Our target was thioredoxin from Bacillota, and the binder was an antibody Fv, numbered sequentially along each chain as shown.

Target: MSELIQEIIGEEEFNNALSGDMPVVVDFWATWCGPCRMQAPILEEFAKEAQGKAKVVKVDVDENEAIAAKYNIMSIPTLMVFKNGESAEKSVGLTSAAKLSEMVLKHV

Starting design: VH: QVQLVQSGAEVKKPGSSVKVSCKASGGTYKAYIISWVRQAPGQGLEWMGSINDYNGITNYAQKFQGRVTITADESTSTAYMELSSLRSEDTAVYYCARVHIGRFQHWGQGTLVTVSS VL: DIQMTQSPSSVSASVGDRVTITCRASQGVDFLLNWYQQKPGKAPKLLIYAAGFLYSGVPSRFSGSGSGTDFTLTISSLQPEDFATYYCQQYQEGTTFGQGTKVEIK

Co-folded model of the target and the binder:
């Protein structure tokens, strides 16, 4: 797990992570999710490239049921981009590096 | 643990409507997705629709689109399902359930709705 | 709509028997499939999620397998409390339950 990617525990930490003016990429995942494992290296590479421009966090849906419900997460992996504390982009299923970059660059 | 308690059994005439309630209590639960599933006597489970309590977004099964309305009152932790233009084939037990990532983990006790003339 | 077809519709079995129930989706649902047990007069109970993971408190004699369109629930050694109706359920697109499989005492 990269030190560039924060693992969220609870709503307070999640809301704090969304604060500020940078876009925040949120990966909703779980340990039983095979495609989520494939998503991880894509996120790690993106986090390196986006330092200072975007934040990347992960939310384990089984450890954060209230957050998953709040954002209507119905399947995983799901990536969301937040800007100014609000949802701006959503991609359900394994998200390619190209699509991830496109989603985030709209809000940089 | 979360408990879902539903309103009592109802007997309705054809053409009328029924509104079933589902109250959540217990645990540290603050937000939930509630689905409604019905089961006619001797038949299988039939998903009707859902509501996200945080934002009010609903999804309805195509079969029930136009006849079902699902609502929620966060202040009372209660969801409601209203089915209109009732017919005899709507006779069923109606369940509410809390859903987490497609899993129906907690179910109410069920509400029998009987539609008869 | 994704339709779920279970087979058999019923099975008559004895305590100790191995019971296998299948579920077929009309379209691919990846691993997004759950299994439920329902006893008469009771709400369903979740047994298996994500095709093969046991829900908390479920005995290890229950197992699930499959992906895509074809899924199996297996009870390795049937116990008296396992006589019930079993449902599969997909959540790839909306929610759809199978028709159910009734496991009866022989």
């Amino acid at each position: 797990m990269s030190e560039l990617i924060q693992e969220i525990i609870g709503e307070e930490e999640f809301n704090n992570a969304l604060s500020g003016d940078m876009p925040v990429v949120v990966d909703f995942w779980a340990t039983w999710c095979g495609p989520c494992r494939m998503q991880a290296p894509i996120l790690e590479e993106f986090a390196k490239e986006a330092q200072g421009k975007a934040k990347v966090v992960k939310v384990d849906v089984d450890e954060n049921e209230a957050i998953a419900a709040k954002y209507n997460i119905m399947s995983i992996p799901t990536l969301m981009v937040f800007k100014n504390g609000e949802s701006a982009e959503k991609s359900v299923g394994l998200t390619s590096a190209a699509k991830l970059s496109e989603m985030v660059l709209k809000h940089v | 643990q979360v408990q879902l308690v539903q309103s009592g059994a109802e007997v309705k005439k054809p053409g009328s409507s029924v509104k079933v309630s589902c109250k959540a209590s217990g645990g540290t639960y603050k937000a939930y997705i509630i689905s409604w599933v019905r089961q006619a006597p001797g038949q299988g489970l039939e998903w009707m629709g859902s509501i996200n309590d945080y934002n009010g977004i609903t999804n309805y099964a195509q079969k029930f689109q136009g006849r079902v309305t699902i609502t929620a009152d966060e202040s009372t932790s209660t969801a409601y399902m209203e089915l209109s233009s009732l017919r005899s084939e709507d006779t069923a037990v109606y369940y509410c359930a809390r859903v987490h990532i497609g899993r129906f983990q907690h179910w109410g006790q069920g509400t029998l709705v009987t539609v008869s003339s | 709509d994704i339709q779920m077809t279970q087979s058999p519709s019923s099975v008559s079995a004895s305590v100790g028997d191995r019971v296998t129930i299948t579920c077929r989706a009309s379209q691919g649902v990846d691993f997004l499939l759950n299994w439920y047990q329902q006893k008469p007069g009771k709400a369903p109970k979740l047994l298996i999620y994500a095709a093969g993971f046991l829900y908390s408190g479920v005995p290890s004699r229950f197992s699930g397998s499959g992906s895509g369109t074809d899924f199996t629930l297996t009870i390795s050694s049937l116990q008296p409390e396992d006589f019930a109706t079993y449902y599969c359920q997909q959540y790839q697109e909306g929610t759809t339950f199978g028709q159910g499989t009734k496991v009866e005492i022989k």

Every structure, contact and ranking here was computed, and nobody has measured whether any of these designs binds.

Trial 1 began from the starting design and made two mutations, heavy-chain I101W + light-chain F31V. Heavy-chain I101, in CDR-H3, sat against target V61 and I73. Light-chain F31, in CDR-L1, lay against target W32 and P35. Predicted affinity came out much lower, so the starting design remained the best. The model settled on no reliable arrangement, leaving no new contacts to read. One plausible reason is size: tryptophan may be too big for its spot, and valine too small to replace phenylalanine. The pair can't tell us which mattered.

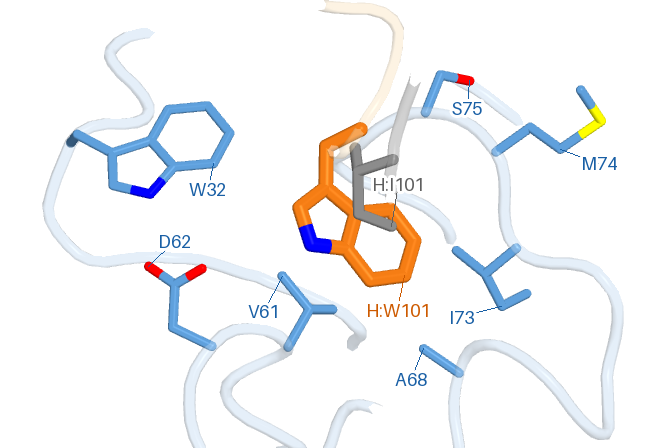
Heavy-chain I101W near target W32, V61, I73 and M74, with the old side chain in gray, the new one in orange and the target in blue. These views use one predicted model apiece and draw its polar contacts as dashes; a bond that most other predictions lack is treated as absent in the text.

Trial 2 paired heavy-chain Y32F + heavy-chain I101H. Y32, in CDR-H1, only grazed target A69, while I101 made the same V61 and I73 contacts as before. The prediction was again much lower affinity, and the best design so far was unchanged. This pair, too, gave no dependable pose. Histidine is more polar than isoleucine, which probably suits a greasy contact poorly, but Y32F was altered at the same time and may share the blame.

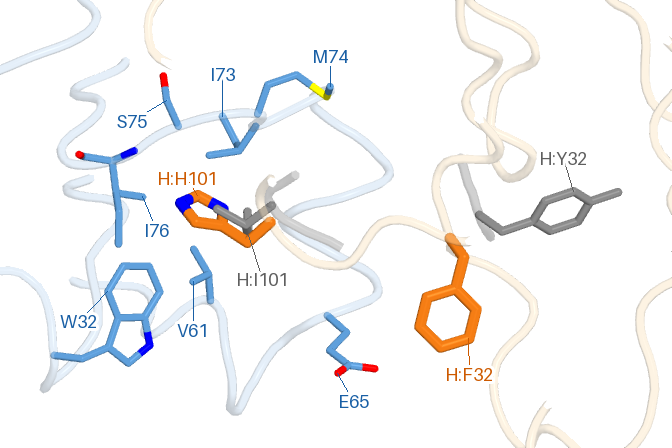
Heavy-chain Y32F and I101H, drawn with target V61, E65, I73 and M74.

Trial 3 was a single mutation, heavy-chain Q105R, late in CDR-H3. The glutamine had little more than a glancing contact with target E65. Predicted affinity was higher, and Q105R was carried forward. The new arginine formed a salt bridge with E65, and a positive charge facing a negative one is the likely reason. The gain came even though heavy-chain Y54 lost its H-bond to target E11.

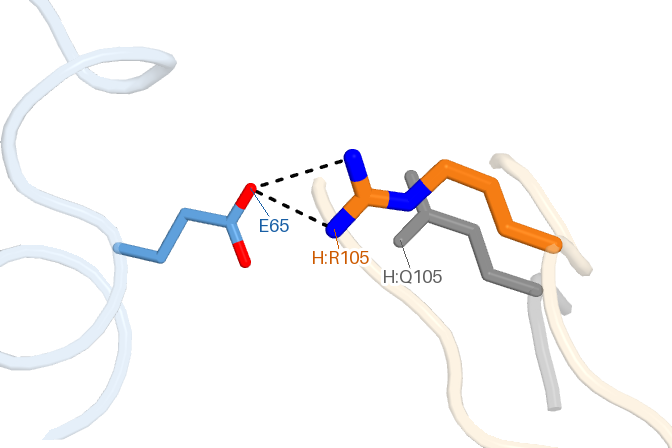
Heavy-chain Q105R beside target E65.

Trial 4 tested light-chain Y49W, also alone. Y49 is a framework residue, and its ring rested on target W32. The model expected much weaker binding, so the Q105R design stayed the best. No trustworthy pose emerged. Tryptophan is aromatic like tyrosine but larger, so lack of room is a reasonable guess, though there are no contacts to confirm it.

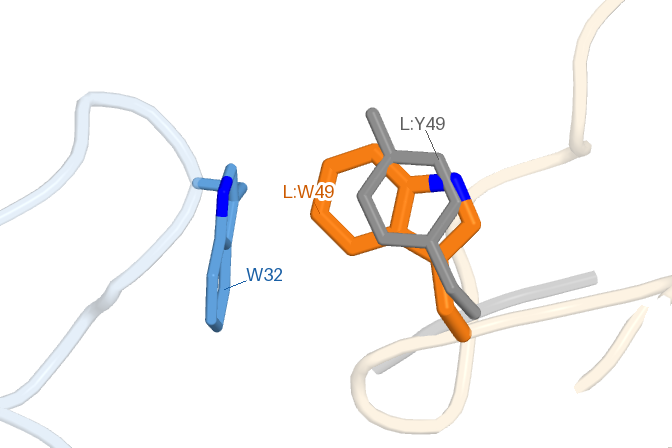
Light-chain Y49W and target W32.

Trial 5 changed two CDR-H2 residues, heavy-chain N52L + heavy-chain Y54W. N52 made an H-bond to the backbone of target A69 and another to target N72. Y54 lay against target K70. Predicted affinity was lower, and neither mutation was kept. L52 now touched A69 and K70 but had lost both H-bonds, while W54 still covered K70. Leucine's side chain can't form H-bonds, which probably hurt, although Y54W wasn't tested separately.

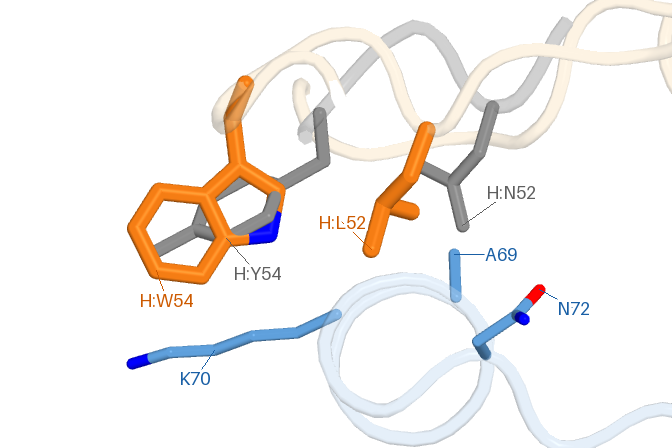
Heavy-chain N52L and Y54W with target A69, K70 and N72.

Trial 6 combined heavy-chain H100Y + light-chain Y49V. H100, in CDR-H3, was a busy residue: it H-bonded to the backbone of target V61 and to target D62, and it packed against V61 and E65. Y49 again lay on W32. A much lower affinity was predicted, and the best design so far stood. The pose was unreliable. Valine has no aromatic ring to offer W32, and tyrosine is bulkier than histidine; either could have done the damage.

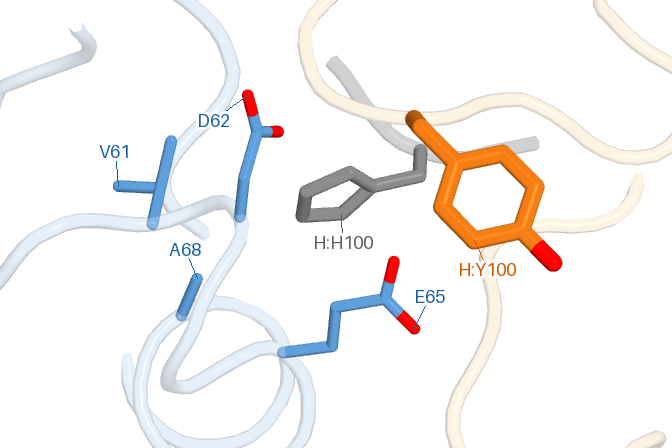
Heavy-chain H100Y among target V61, D62, E65 and A68.

Trial 7 brought heavy-chain Y54F + light-chain F31Y. Y54 was still resting on K70, and F31 was in contact with target W32, C33 and P35. This time the predicted affinity was higher, and both mutations were carried forward. F54 kept the K70 contact. Y31 kept all three of its neighbors and added an H-bond to the backbone of target I76. That extra bond from tyrosine's hydroxyl is the visible gain, but the two mutations weren't separated, so the credit is shared.

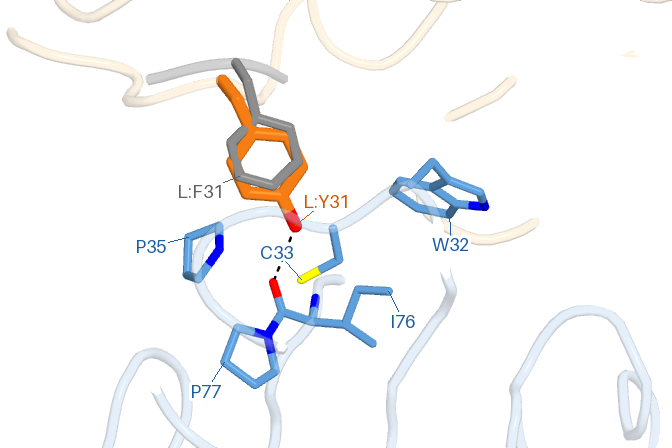
Light-chain F31Y with target W32, C33, P35 and I76.

Trial 8 returned to CDR-H3 with heavy-chain I101F alone. In the best design so far, I101 touched target W32, V61, I73 and S75. The outcome was a much lower predicted affinity, and I101 stayed. F101 actually reached more of the target, adding M74 and I76, but the whole pose shifted. Heavy-chain I33 gained contact with M74, the backbone of heavy-chain G102 H-bonded to that of M74, and light-chain D30 H-bonded to the backbone of target L94. Against that, N52 lost its H-bond to A69, F54 left K70, and heavy-chain R98 lost a salt bridge with E65. Phenylalanine's extra bulk probably forced the move.

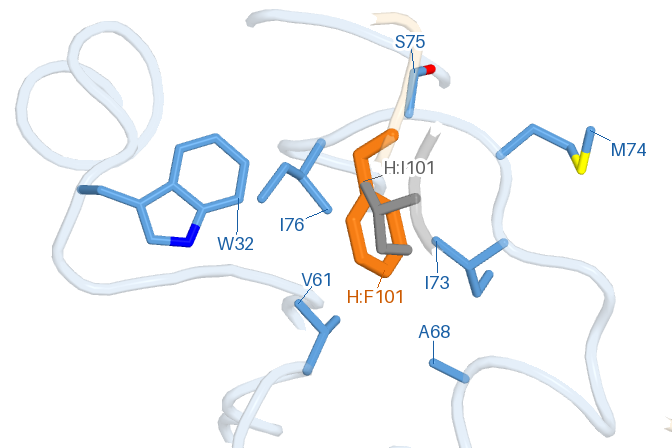
Heavy-chain I101F among target W32, V61, I73, M74 and I76.

Trial 9 joined heavy-chain N55Y + heavy-chain I101N. N55, in CDR-H2, brushed target K70 and N72; I101 had the four contacts just described. Predicted binding was much weaker, and the best design so far held. No pose could be trusted. Asparagine is smaller and more polar than isoleucine, a likely poor match for this mostly hydrophobic spot, but N55Y may have contributed.

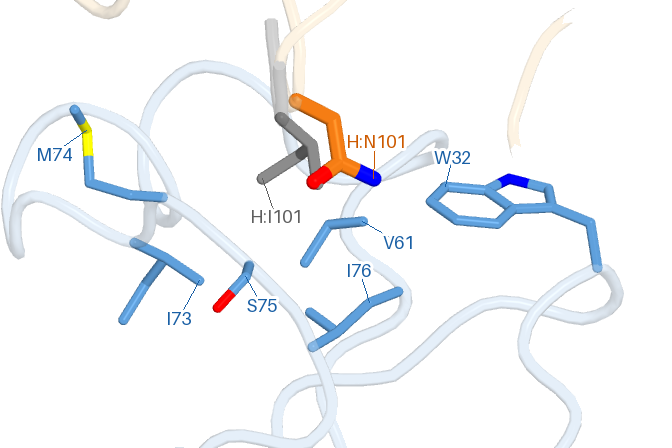
Heavy-chain I101N, laid onto the earlier design's pose, with target W32, V61, I73 and S75.

Trial 10 tried heavy-chain Y32T + light-chain Y49K. Y32 now sat against target A66 and A69, and Y49 was on W32. Predicted affinity dropped a long way, so neither mutation was adopted. T32 kept only a faint touch on A69, as might be expected of a smaller side chain. K49 still lay on W32, and I101 picked up M74, but the R98 salt bridge with E65 was gone. These contacts don't fully explain so large a drop.

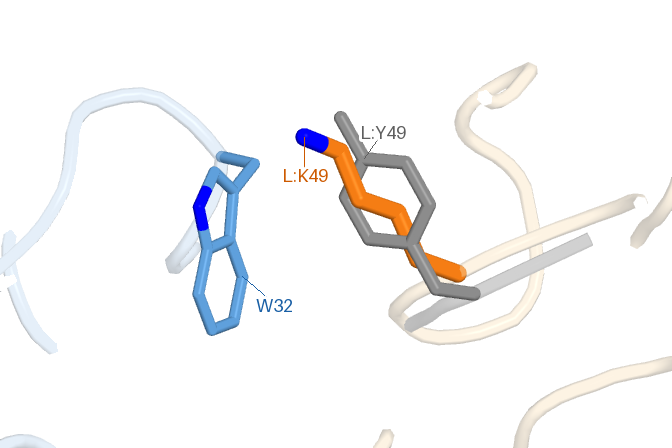
Light-chain Y49K against target W32.

Trial 11 made heavy-chain N55I + light-chain L32V. N55 had only its light contacts with K70 and N72, and L32, in CDR-L1, just reached target S75. Predicted affinity was about the same, and the best design so far was kept. I55 packed more firmly on N72 and I101 gained M74, while V32 had no steady partner on the target. Both residues sat at the margins of the contact, which may be why so little changed.

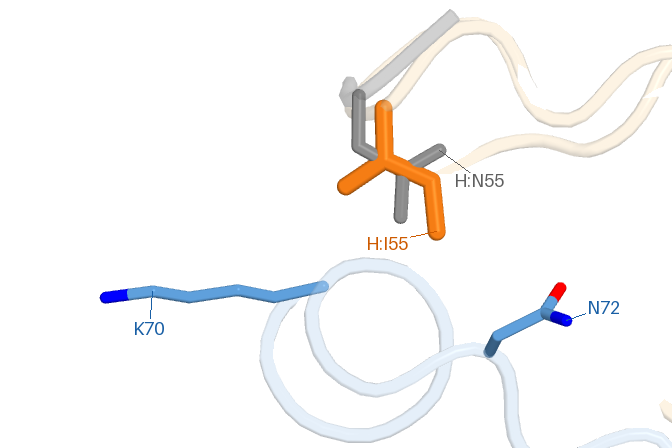
Heavy-chain N55I near target K70 and N72.

Trial 12 put together heavy-chain Y32H + heavy-chain H100N. Y32 rested on A66 and A69. H100 still had its H-bonds to D62 and the V61 backbone, along with its packing on V61 and E65. The model predicted much lower affinity, and both original residues stayed. With no reliable pose, the cause is uncertain. Asparagine can H-bond, but it is smaller than histidine and may not have filled the same space.

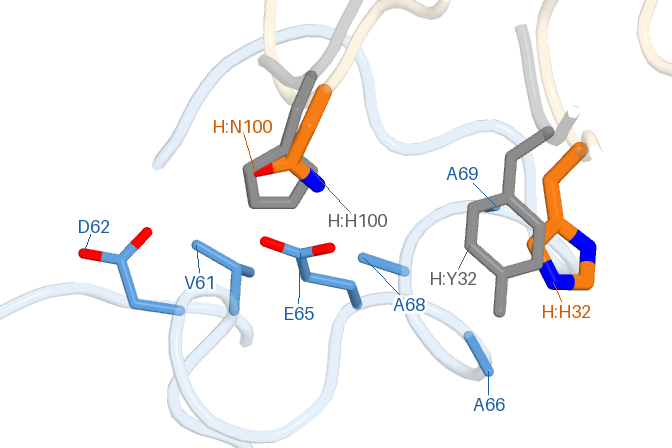
Heavy-chain Y32H and H100N, shown with target V61, D62, E65, A66 and A69.

Trial 13 placed two positive charges on the light chain, Y31K + Y49R. Y31 touched W32, C33 and P35 and H-bonded to the I76 backbone; Y49 covered W32. Far weaker binding was predicted, and the best design so far didn't change. The model found no steady arrangement. Both mutations removed an aromatic ring beside W32, and that shared loss is a reasonable suspect.

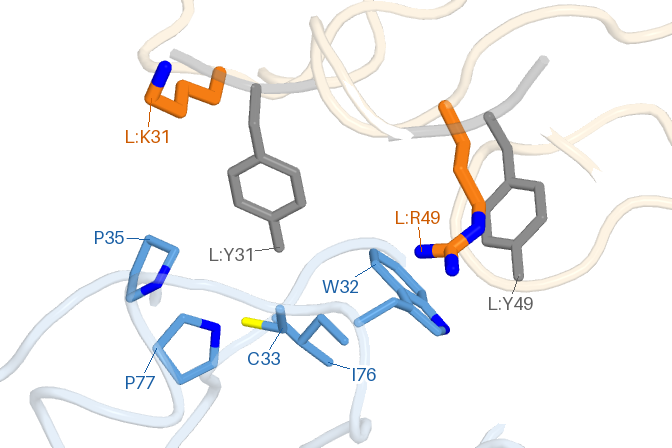
Light-chain Y31K and Y49R around target W32, C33, P35 and I76.

Trial 14 moved to CDR-H1 with heavy-chain Y29S + heavy-chain K30D. Neither old residue had a steady contact with the target. Predicted affinity was higher, and both mutations were carried forward. D30 formed a salt bridge with target K70, though it also sat near E11, which has the same charge. S29 barely reached A66. Around them, heavy-chain A31 met K70, I33 met M74 and light-chain L32 met S75, while R98 lost its bridge to E65. The new attraction to K70 is the likeliest help, but Y29S came along with it.

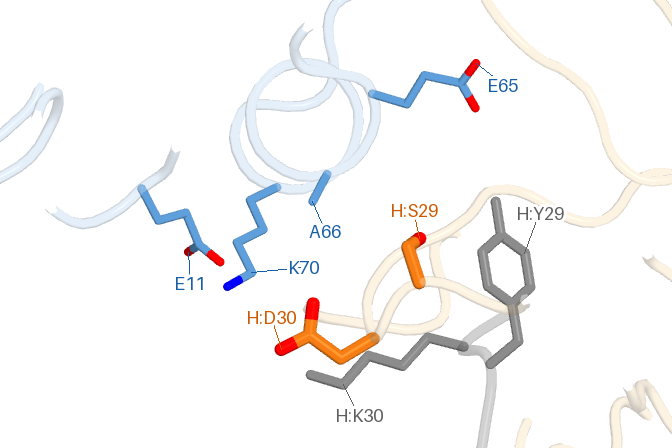
Heavy-chain Y29S and K30D near target E11, A66 and K70.

Trial 15 tested heavy-chain I57V + light-chain Y91W. I57, in CDR-H2, hardly met N72, and Y91, in CDR-L3, packed on S75. Predicted affinity was lower, so the best design so far remained. V57 behaved much like I57. W91 kept S75 and added W32, yet I33 lost M74, and both I101 and L32 lost S75, with I101 turning to M74 instead. The larger ring may have crowded its neighbors.

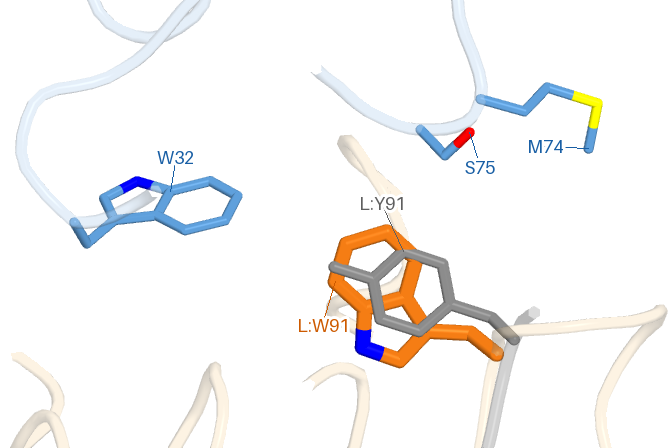
Light-chain Y91W with target W32, M74 and S75.

Trial 16 repeated light-chain Y91W, now with light-chain E93S. Y91 was on S75, and E93, also in CDR-L3, had no steady target contact. The prediction was again lower affinity, and neither mutation was kept. W91 once more touched W32 and S75, S93 touched nothing steadily, and I101 and L32 again lost S75. Crowding by tryptophan would fit here too, though Y91W was never tried alone.

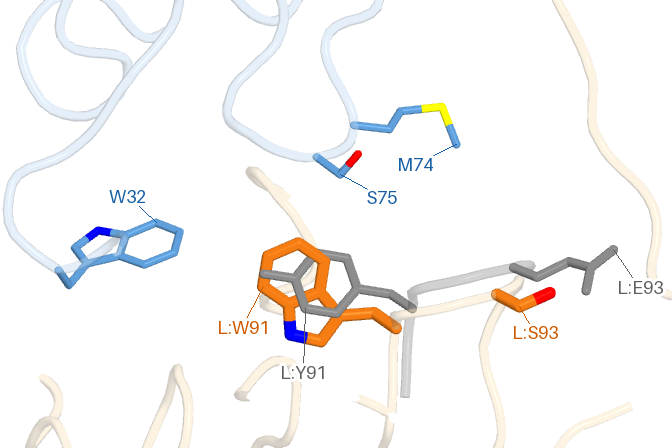
Light-chain Y91W and E93S near target W32, M74 and S75.

The overall best was therefore the design from trial 14, carrying heavy-chain Y29S, K30D, Y54F and Q105R with light-chain F31Y. Its predicted affinity was much higher than the starting design's.

Final design: VH: QVQLVQSGAEVKKPGSSVKVSCKASGGTSDAYIISWVRQAPGQGLEWMGSINDFNGITNYAQKFQGRVTITADESTSTAYMELSSLRSEDTAVYYCARVHIGRFRHWGQGTLVTVSS VL: DIQMTQSPSSVSASVGDRVTITCRASQGVDYLLNWYQQKPGKAPKLLIYAAGFLYSGVPSRFSGSGSGTDFTLTISSLQPEDFATYYCQQYQEGTTFGQGTKVEIK

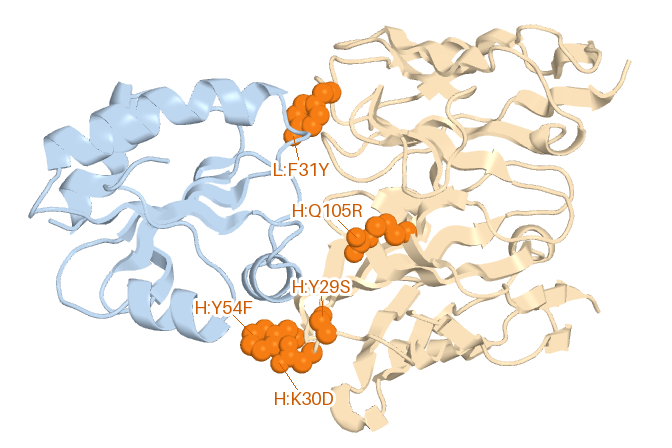
The whole final complex, target in pale blue and binder in pale orange, with side chains that differ from the start as orange spheres.

So what does this target want, as far as the predictions go? Around W32, they favor light-chain aromatics: tyrosine at 49, where all four replacements did much worse, and tyrosine at 31, which also reaches the I76 backbone. Light-chain A50 and F53 touch W32 too, but were never varied.

Heavy-chain 101 favors isoleucine, medium-sized and greasy, between W32, V61, I73 and S75. Phenylalanine failed there by itself; tryptophan, histidine and asparagine failed in company.

The charged rim favors opposite charges: heavy-chain R105 for E65, R103 for D62 and, with less certainty, D30 for K70. The R98 bridge to E65 seems expendable, since the final design lacks it. Heavy-chain H100 and N52 look worth keeping for their H-bonds, though their replacements were tested only in pairs.

Heavy-chain 54 appears to need a ring over K70, with phenylalanine in a better pair and tryptophan in a worse one. The predictions advise against tryptophan at light-chain 91, and against trading established contacts for sheer size. Heavy-chain 55 and light-chain 32 look more forgiving, at least for the one pair that left the prediction unchanged.